Mutations in a minibinder designed against acylphosphatase

The target was an acylphosphatase from unclassified Elusimicrobiota.

Target sequence: MRMHMLIKGKVQGVGYRFFTVQAANKMGLKGWVQNLPDGDVEAEVQGTEELISSFVNHLKKGHAWARVDSMQTEPLPEKSGESDFEIRG

Starting binder sequence: GKFTKEVLERIKEKFSDEPGPKEAKEILEILKEAKKDAKLIKDKKDRKRFEELVKSYIDIVDNNKKIDDKIAQKMMGILFEIIPILVKAQ

Structure prediction before any mutation:
């Protein structure tokens, strides 16, 4: 499955994108993460439902210095050809 | 304890700006100092894992003449495995 994520809170300037990439790579997930101009973080993630669920929980609670105020998720069509999880911006 | 809290606060200060190659190198010095007091991490499995992760971080710097954004990203990945050990050890 593939999921779009919009993450709000204190999530920029605290290394949250690096944290996200580390978690995704450790779980074998594909996709990308980027900072948005308004202070939010945006991501797309692809993998099994179980791994995506674990990833979402980790992104909510696992960063020592971030504060995740909300996380909006939306299912997407799967993509082929992605080999890793990247920072886009 | 007090030891791990101090280490965590010093690392956190480097995250107040977006971390890059400069911050990755500055964190290196913090981790080298913290390794000297690794015995204060009471859980033996956590202490061994901490020491292995810090060695991996140091080895990246030793094996690369220049730390670019991709190498710094890898170093930050290692750091995010170290931080939970220090949080637990508080």
């Amino acid at each position: 499955m593939r999921m779009h994520m919009l993450i709000k809170g204190k999530v920029q300037g605290v290394g949250y994108r690096f944290f996200t990439v580390q978690a995704a790579n450790k779980m074998g997930l594909k996709g990308w993460v980027q900072n948005l101009p308004d202070g939010d973080v945006e991501a797309e993630v692809q993998g099994t439902e179980e791994l995506i669920s674990s990833f979402v929980n980790h992104l909510k609670k696992g960063h020592a210095w971030a504060r995740v105020d909300s996380m909006q998720t939306e299912p997407l069509p799967e993509k082929s050809g992605e080999s890793d999880f990247e920072i886009r911006g | 304890g007090k030891f791990t809290k101090e280490v965590l606060e010093r690392i956190k200060e480097k995250f107040s700006d977006e971390p890059g190659p400069k911050e990755a190198k500055e964190i290196l010095e913090i981790l080298k100092e913290a390794k000297k007091d690794a015995k204060l991490i009471k859980d033996k499995k956590d202490r061994k894992r901490f020491e292995e992760l810090v060695k991996s971080y140091i080895d990246i710097v030793d094996n690369n003449k220049k730390i670019d954004d991709k190498i710094a990203q890898k170093m930050m990945g290692i750091l995010f495995e170290i931080i939970p050990i220090l949080v637990k050890a508080q």

All structures and binding effects described here were predicted by computation, and none was measured.

Design 1. The mutation P19I, in a binder loop, left the modelled interaction about as strong as before. Isoleucine lay against target F18, as proline had. Binder D17 gained hydrogen bonds to the backbone of target G13 and G15, but binder F15 left target V14 and G15, and binder E18 lost its salt bridge to target R17. These changes may have offset one another, and the starting binder remained the running best.

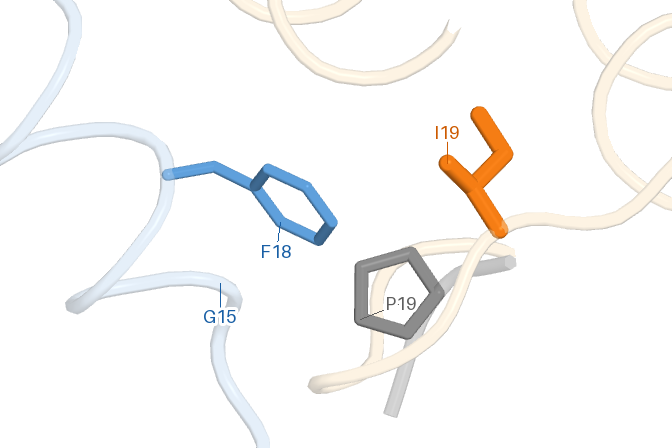
P19I near target G15 and F18, with the old side chain in gray, the new one in orange and target residues in blue. Only one of the repeated predictions is pictured each time, with dashes for its possible hydrogen bonds; the text counts only contacts that most of the models share.

Design 2. With K12I, in the binder's first helix, the modelled interaction became much weaker. Lysine had rested against target W65, an arrangement that suits its long, flexible hydrocarbon stem. The shorter, branched isoleucine gave no reliable model of the complex, so its contacts could not be examined.

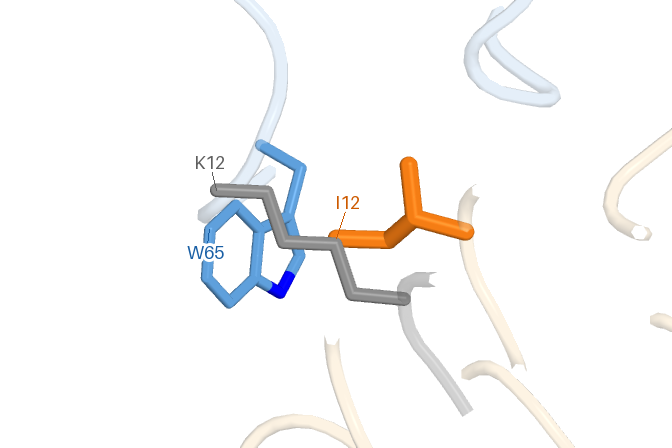
K12I beside target W65.

Design 3. K12S, at the same position, weakened the modelled interaction. Again the binder could not be placed with confidence. Serine lacks both the reach and the charge of lysine, either of which may have mattered next to target W65.

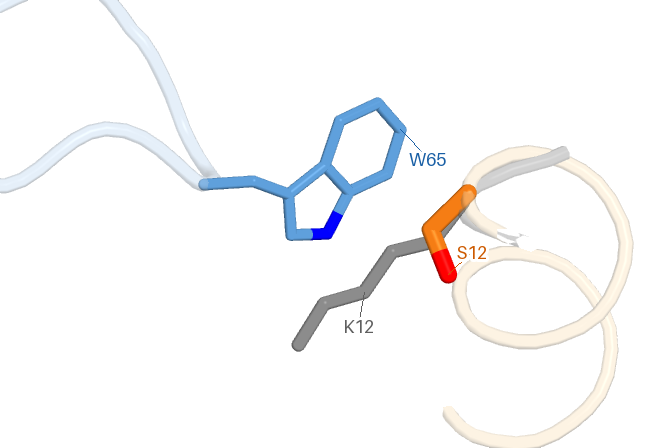
K12S beside target W65.

Design 4. The mutation F80Y, in the binder's fourth helix, made the modelled interaction weaker. Phenylalanine had nestled among target F18, F19 and H63. Tyrosine yielded no dependable binding arrangement, perhaps because its added hydroxyl was hard to accommodate among those rings.

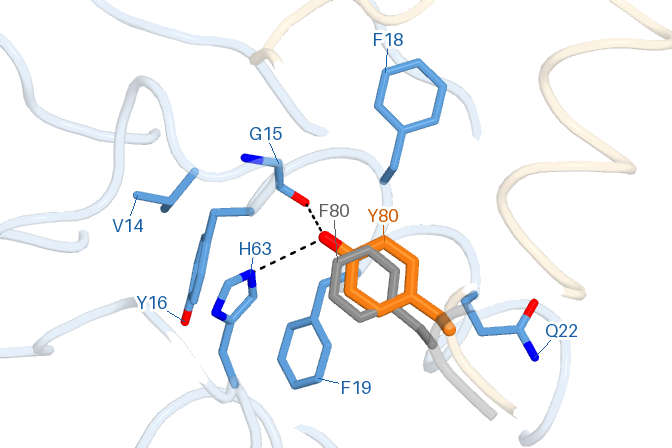
F80Y with the surrounding target residues, including F18, F19, Q22 and H63.

Design 5. A weaker modelled interaction followed E81Y, also in the fourth helix. Glutamate had formed a salt bridge with target K26, which a neutral tyrosine cannot reproduce. The placement of the mutant was uncertain, so loss of that charge pair was only a plausible explanation.

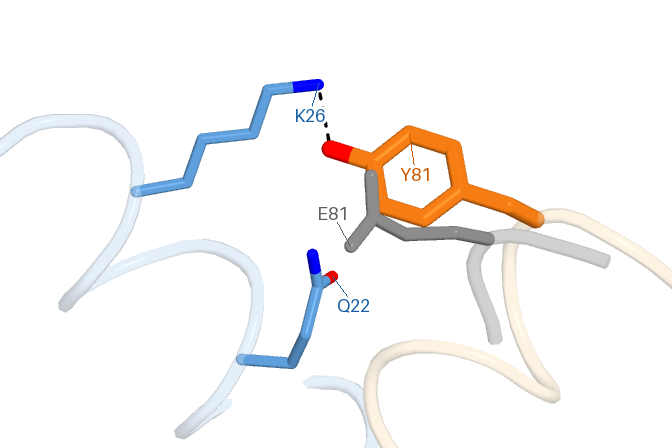
E81Y near target Q22 and K26.

Design 6. F15M, in the loop after the binder's first helix, strengthened the modelled interaction. Phenylalanine had touched target V14, G15 and W65, and methionine kept V14 and W65. Nearby, binder D17 now met target Q12, hydrogen-bonded to the backbone of target G13, and used its own backbone to bond with target R17. The slimmer, more flexible methionine may have let the two loops settle together. This design became the running best, and M15 was carried forward.

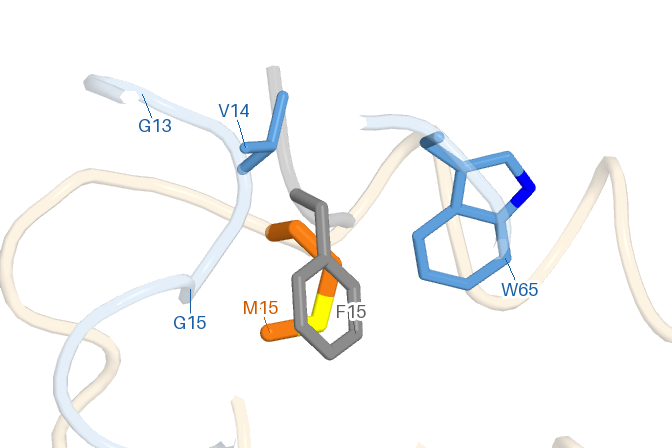
F15M among target G13, V14, G15 and W65.

Design 7. With I83L, in the fourth helix, the modelled interaction was weaker than in the running best. Leucine preserved isoleucine's contact with target W65 and added target A64, which binder V87 also reached, while binder M15 gained target G15. However, binder D17 separated from target Q12, binder M76 from target F18, and binder F80 from target G15. Moving the branch point of the side chain apparently shifted the helix, at a cost exceeding the local gain.

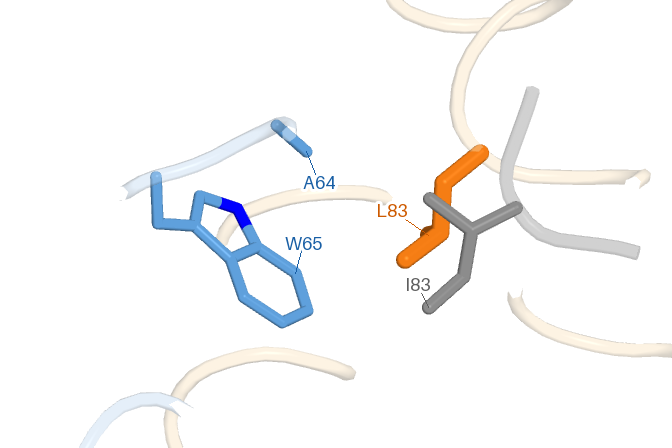
I83L beside target A64 and W65.

Design 8. The loop mutation E18D made no appreciable difference to the modelled interaction. Aspartate formed the same salt bridge to target R17 as glutamate, suggesting that either length of acidic side chain could serve. The running best kept E18.

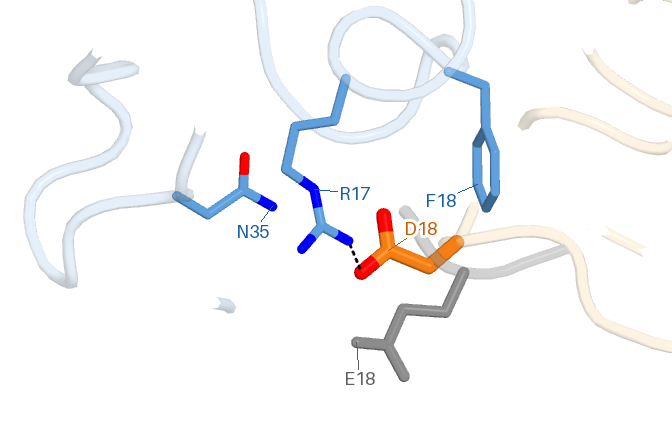
E18D near target R17, F18 and N35.

Design 9. The modelled interaction grew weaker with D17H, in the same binder loop. Aspartate had engaged target Q12, the backbone of G13, and R17, whereas histidine held no lasting contact with the target. A new hydrogen bond from binder E18 to target N35 did not compensate. A small carboxylate probably suited this glycine-rich target loop better than a bulkier, largely neutral ring.

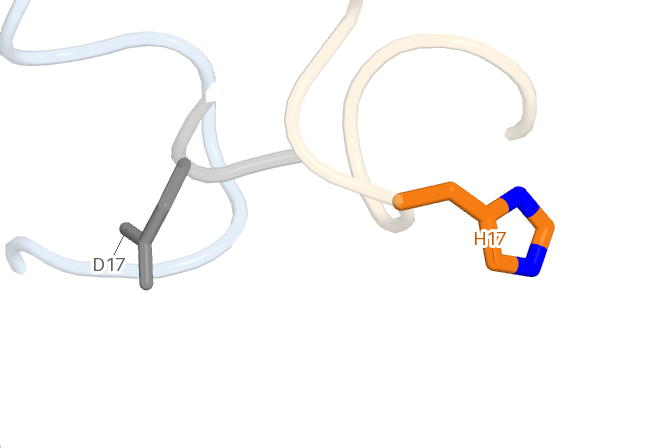
D17H, with the old binder superimposed on the new pose and no target residue near enough to draw.

Design 10. E81Y, now made in the binder carrying M15, again weakened the modelled interaction. Glutamate had lain against target Q22 and paired with target K26. Tyrosine only grazed K26, and the neighbouring binder F80 lost contact with target F18. The salt bridge may therefore have helped to hold this part of the helix in position.

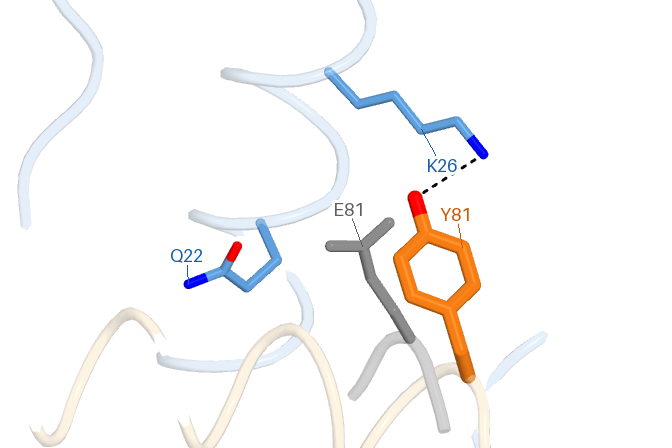
E81Y alongside target Q22 and K26.

Design 11. Shortening a first-helix side chain through L8A left the modelled interaction weaker. Leucine had reached target W65, but alanine made no persistent target contact, and binder I11 lost W65 as well. Binder F80 picked up W65 and binder Q73 met target V21, without making up the difference. The tryptophan seemed to need nonpolar bulk from the first helix.

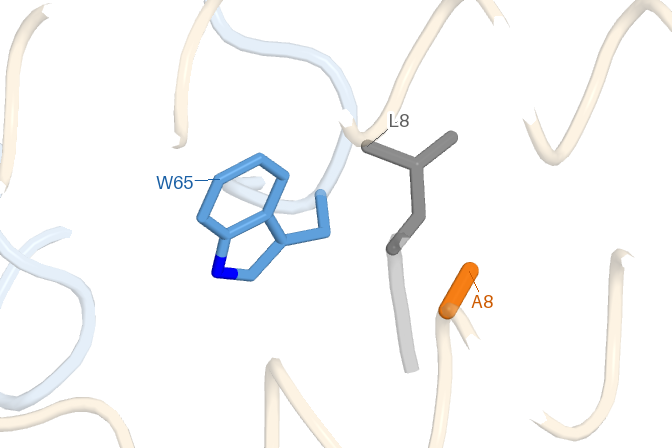
L8A near target W65.

Design 12. With I11L, about a turn further along that helix, the modelled interaction became much stronger. Both isomers contacted target W65, and the gains appeared elsewhere. Binder D17 added hydrogen bonds to the backbone of target V14 and G15, and binder A72 came against target F18. Leucine's shape may have seated the tryptophan in a way that aligned the rest of the interface. This design, carrying L11 and M15, became the running best.

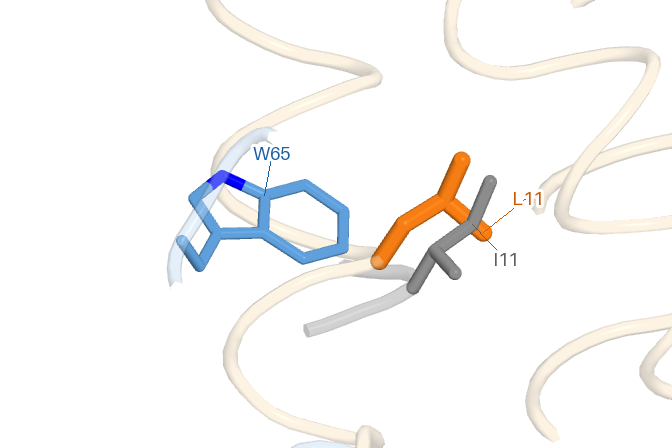
I11L beside target W65.

Design 13. Q73Y, in the fourth helix, greatly weakened the modelled interaction. Glutamine had contacted target F18 and V21, while tyrosine kept F18 and exchanged V21 for target I87. The larger ring may have fitted poorly, but that exchange alone did not explain so large an effect.

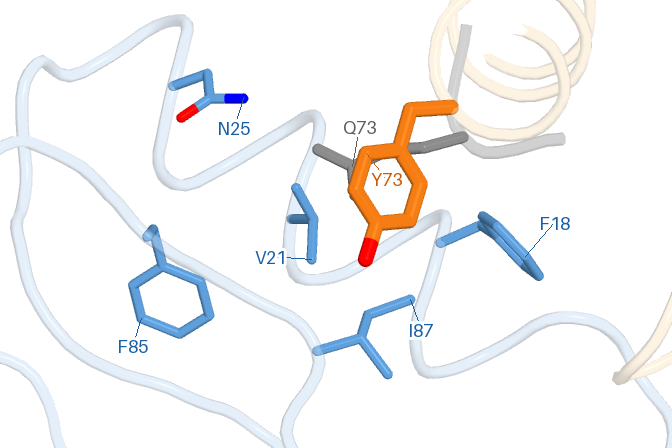
Q73Y among target F18, V21, N25, F85 and I87.

Design 14. A much weaker modelled interaction resulted from K12L. Lysine had still been lying against target W65, and with leucine no trustworthy complex emerged. Together with the isoleucine and serine results, this suggested that nonpolar character was insufficient here and that lysine's length or positive charge mattered.

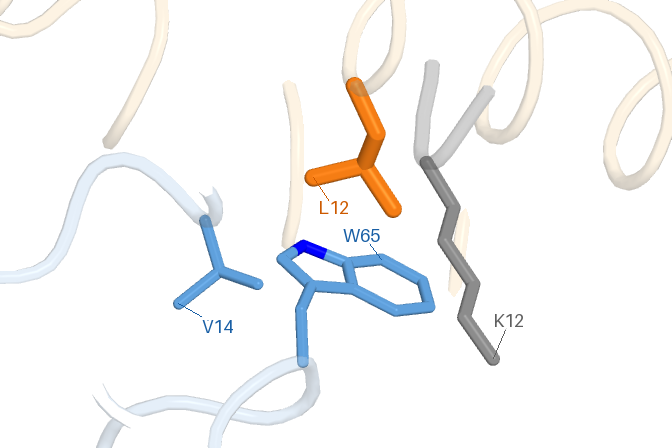
K12L near target V14 and W65.

Design 15. D17S made the modelled interaction far weaker. In the running best, aspartate touched target Q12 and G13 and hydrogen-bonded to the backbone of target G13, V14 and G15. It also bonded to target N35 and, through its own backbone, to target R17. Serine sustained none of this. Binder L8, A72 and Q73 also lost target W65, F18 and V21, respectively, although binder E18 paired with target R17 and binder Q73 reached target I87. These distant changes suggested that the aspartate anchored the whole binder.

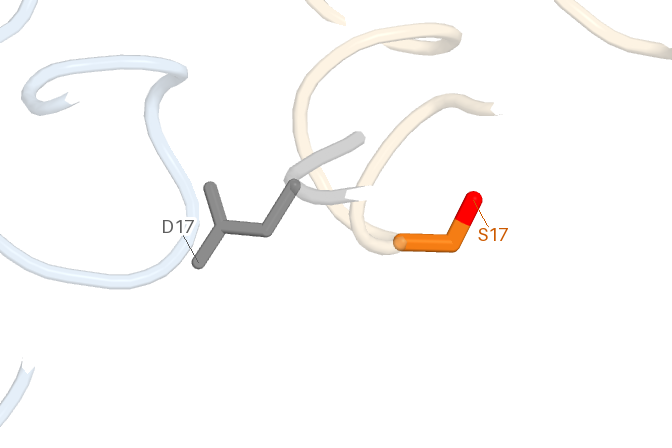
D17S, with the old binder overlaid on the new pose and no target residue within drawing range.

Design 16. After I58R, in the binder's third helix, the modelled interaction was essentially unchanged. Neither isoleucine nor arginine made a stable contact with the target, which probably explained why so different a side chain was tolerated. The mutation was not carried forward.

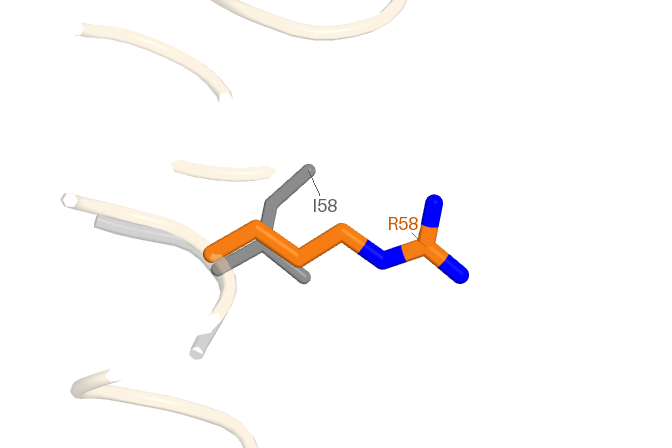
I58R, with no target residue close enough to be shown.

Design 17. The mutation D17N sharply weakened the modelled interaction. Asparagine is close to aspartate in size and shape, yet it retained none of the contacts with the target loop or with target N35. Binder M15 also lost target V14, and binder A72 lost target F18. This pointed to the charge, since a carboxylate can accept hydrogen bonds from a run of backbone NH groups more effectively than a neutral amide.

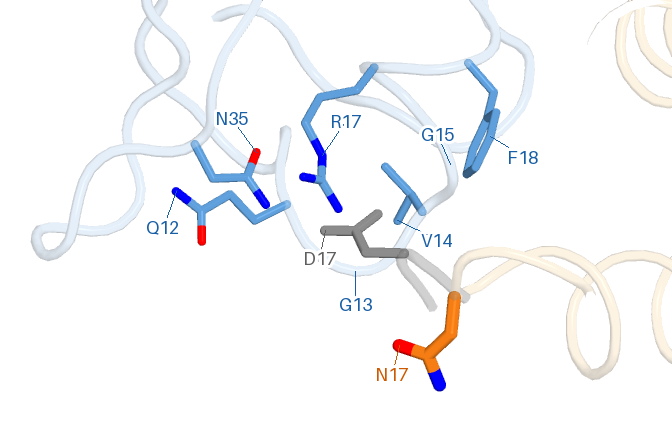
D17N with target Q12, G13, V14, G15, R17, F18 and N35.

Design 18. When F80Y was made in the binder carrying L11 and M15, the modelled interaction became much weaker. Phenylalanine had contacted target G15, F18, F19 and H63, of which tyrosine kept only F18 and F19. Binder D17 shifted toward target G15 and R17, losing its packing against target G13 and its hydrogen bond to target V14. Binder M15 also left V14. The extra hydroxyl seemed to disturb both the aromatic site and the adjoining loop.

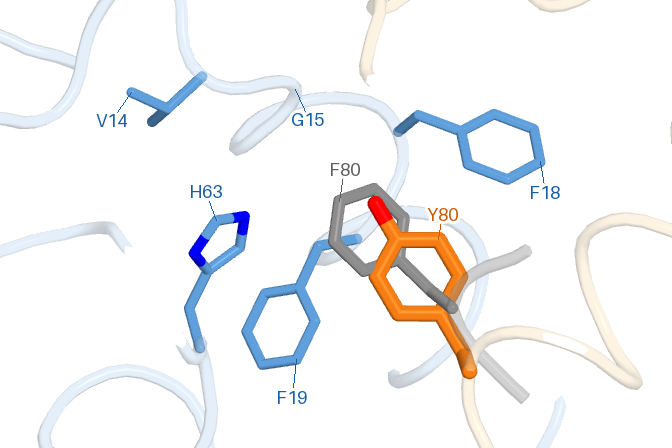
F80Y among target V14, G15, F18, F19 and H63.

Design 19. With D17Y, the modelled interaction fell far below that of the running best. Aspartate's hydrogen-bond network with the target loop gave way to a complex too uncertain to interpret. Like histidine, serine and asparagine, tyrosine lacked the carboxylate, and its bulk may have been a further obstacle.

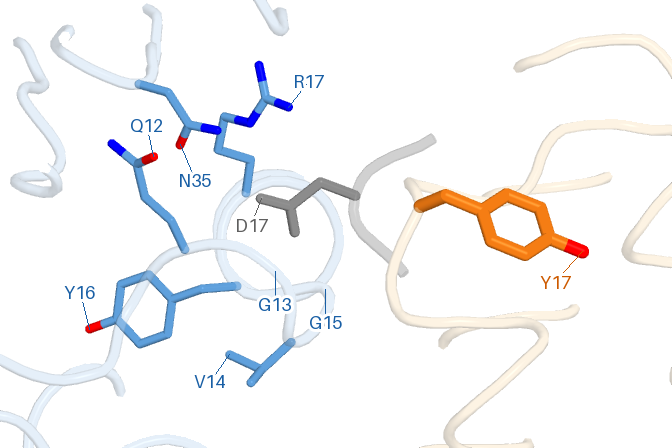
D17Y near target residues Q12 through R17 and N35.

The best binder overall was design 12, which combined I11L and F15M. Its modelled interaction was much stronger than that of the starting binder, and its interface was predicted with confidence.

Final binder sequence: GKFTKEVLERLKEKMSDEPGPKEAKEILEILKEAKKDAKLIKDKKDRKRFEELVKSYIDIVDNNKKIDDKIAQKMMGILFEIIPILVKAQ

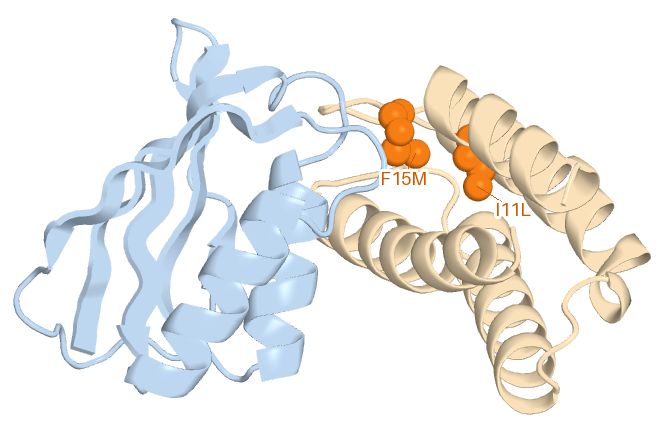
The whole final complex, with the target in pale blue, the binder in pale orange and the side chains that differ from the start as orange spheres.

The predictions favored a binder that engaged three neighbouring features of this target. At the target loop around G13, V14 and G15, they favored aspartate at binder position 17, accepting backbone hydrogen bonds, with methionine rather than phenylalanine at position 15. Around target W65, they favored leucine at binder positions 8 and 11, lysine at 12 and isoleucine at 83, so shape mattered as well as nonpolar character. At the aromatic patch of target F18, F19 and H63, they favored phenylalanine at binder position 80, with binder P19, A72, Q73 and M76 also covering F18. Glutamate at binder position 81, opposite target K26, was preferred to tyrosine.

The predictions disfavored removing the carboxylate at binder position 17, shortening L8, replacing K12 with a shorter neutral residue, and placing tyrosine at 73, 80 or 81. The mutations tried at binder positions 18, 19 and 58 were tolerated but brought no clear predicted gain.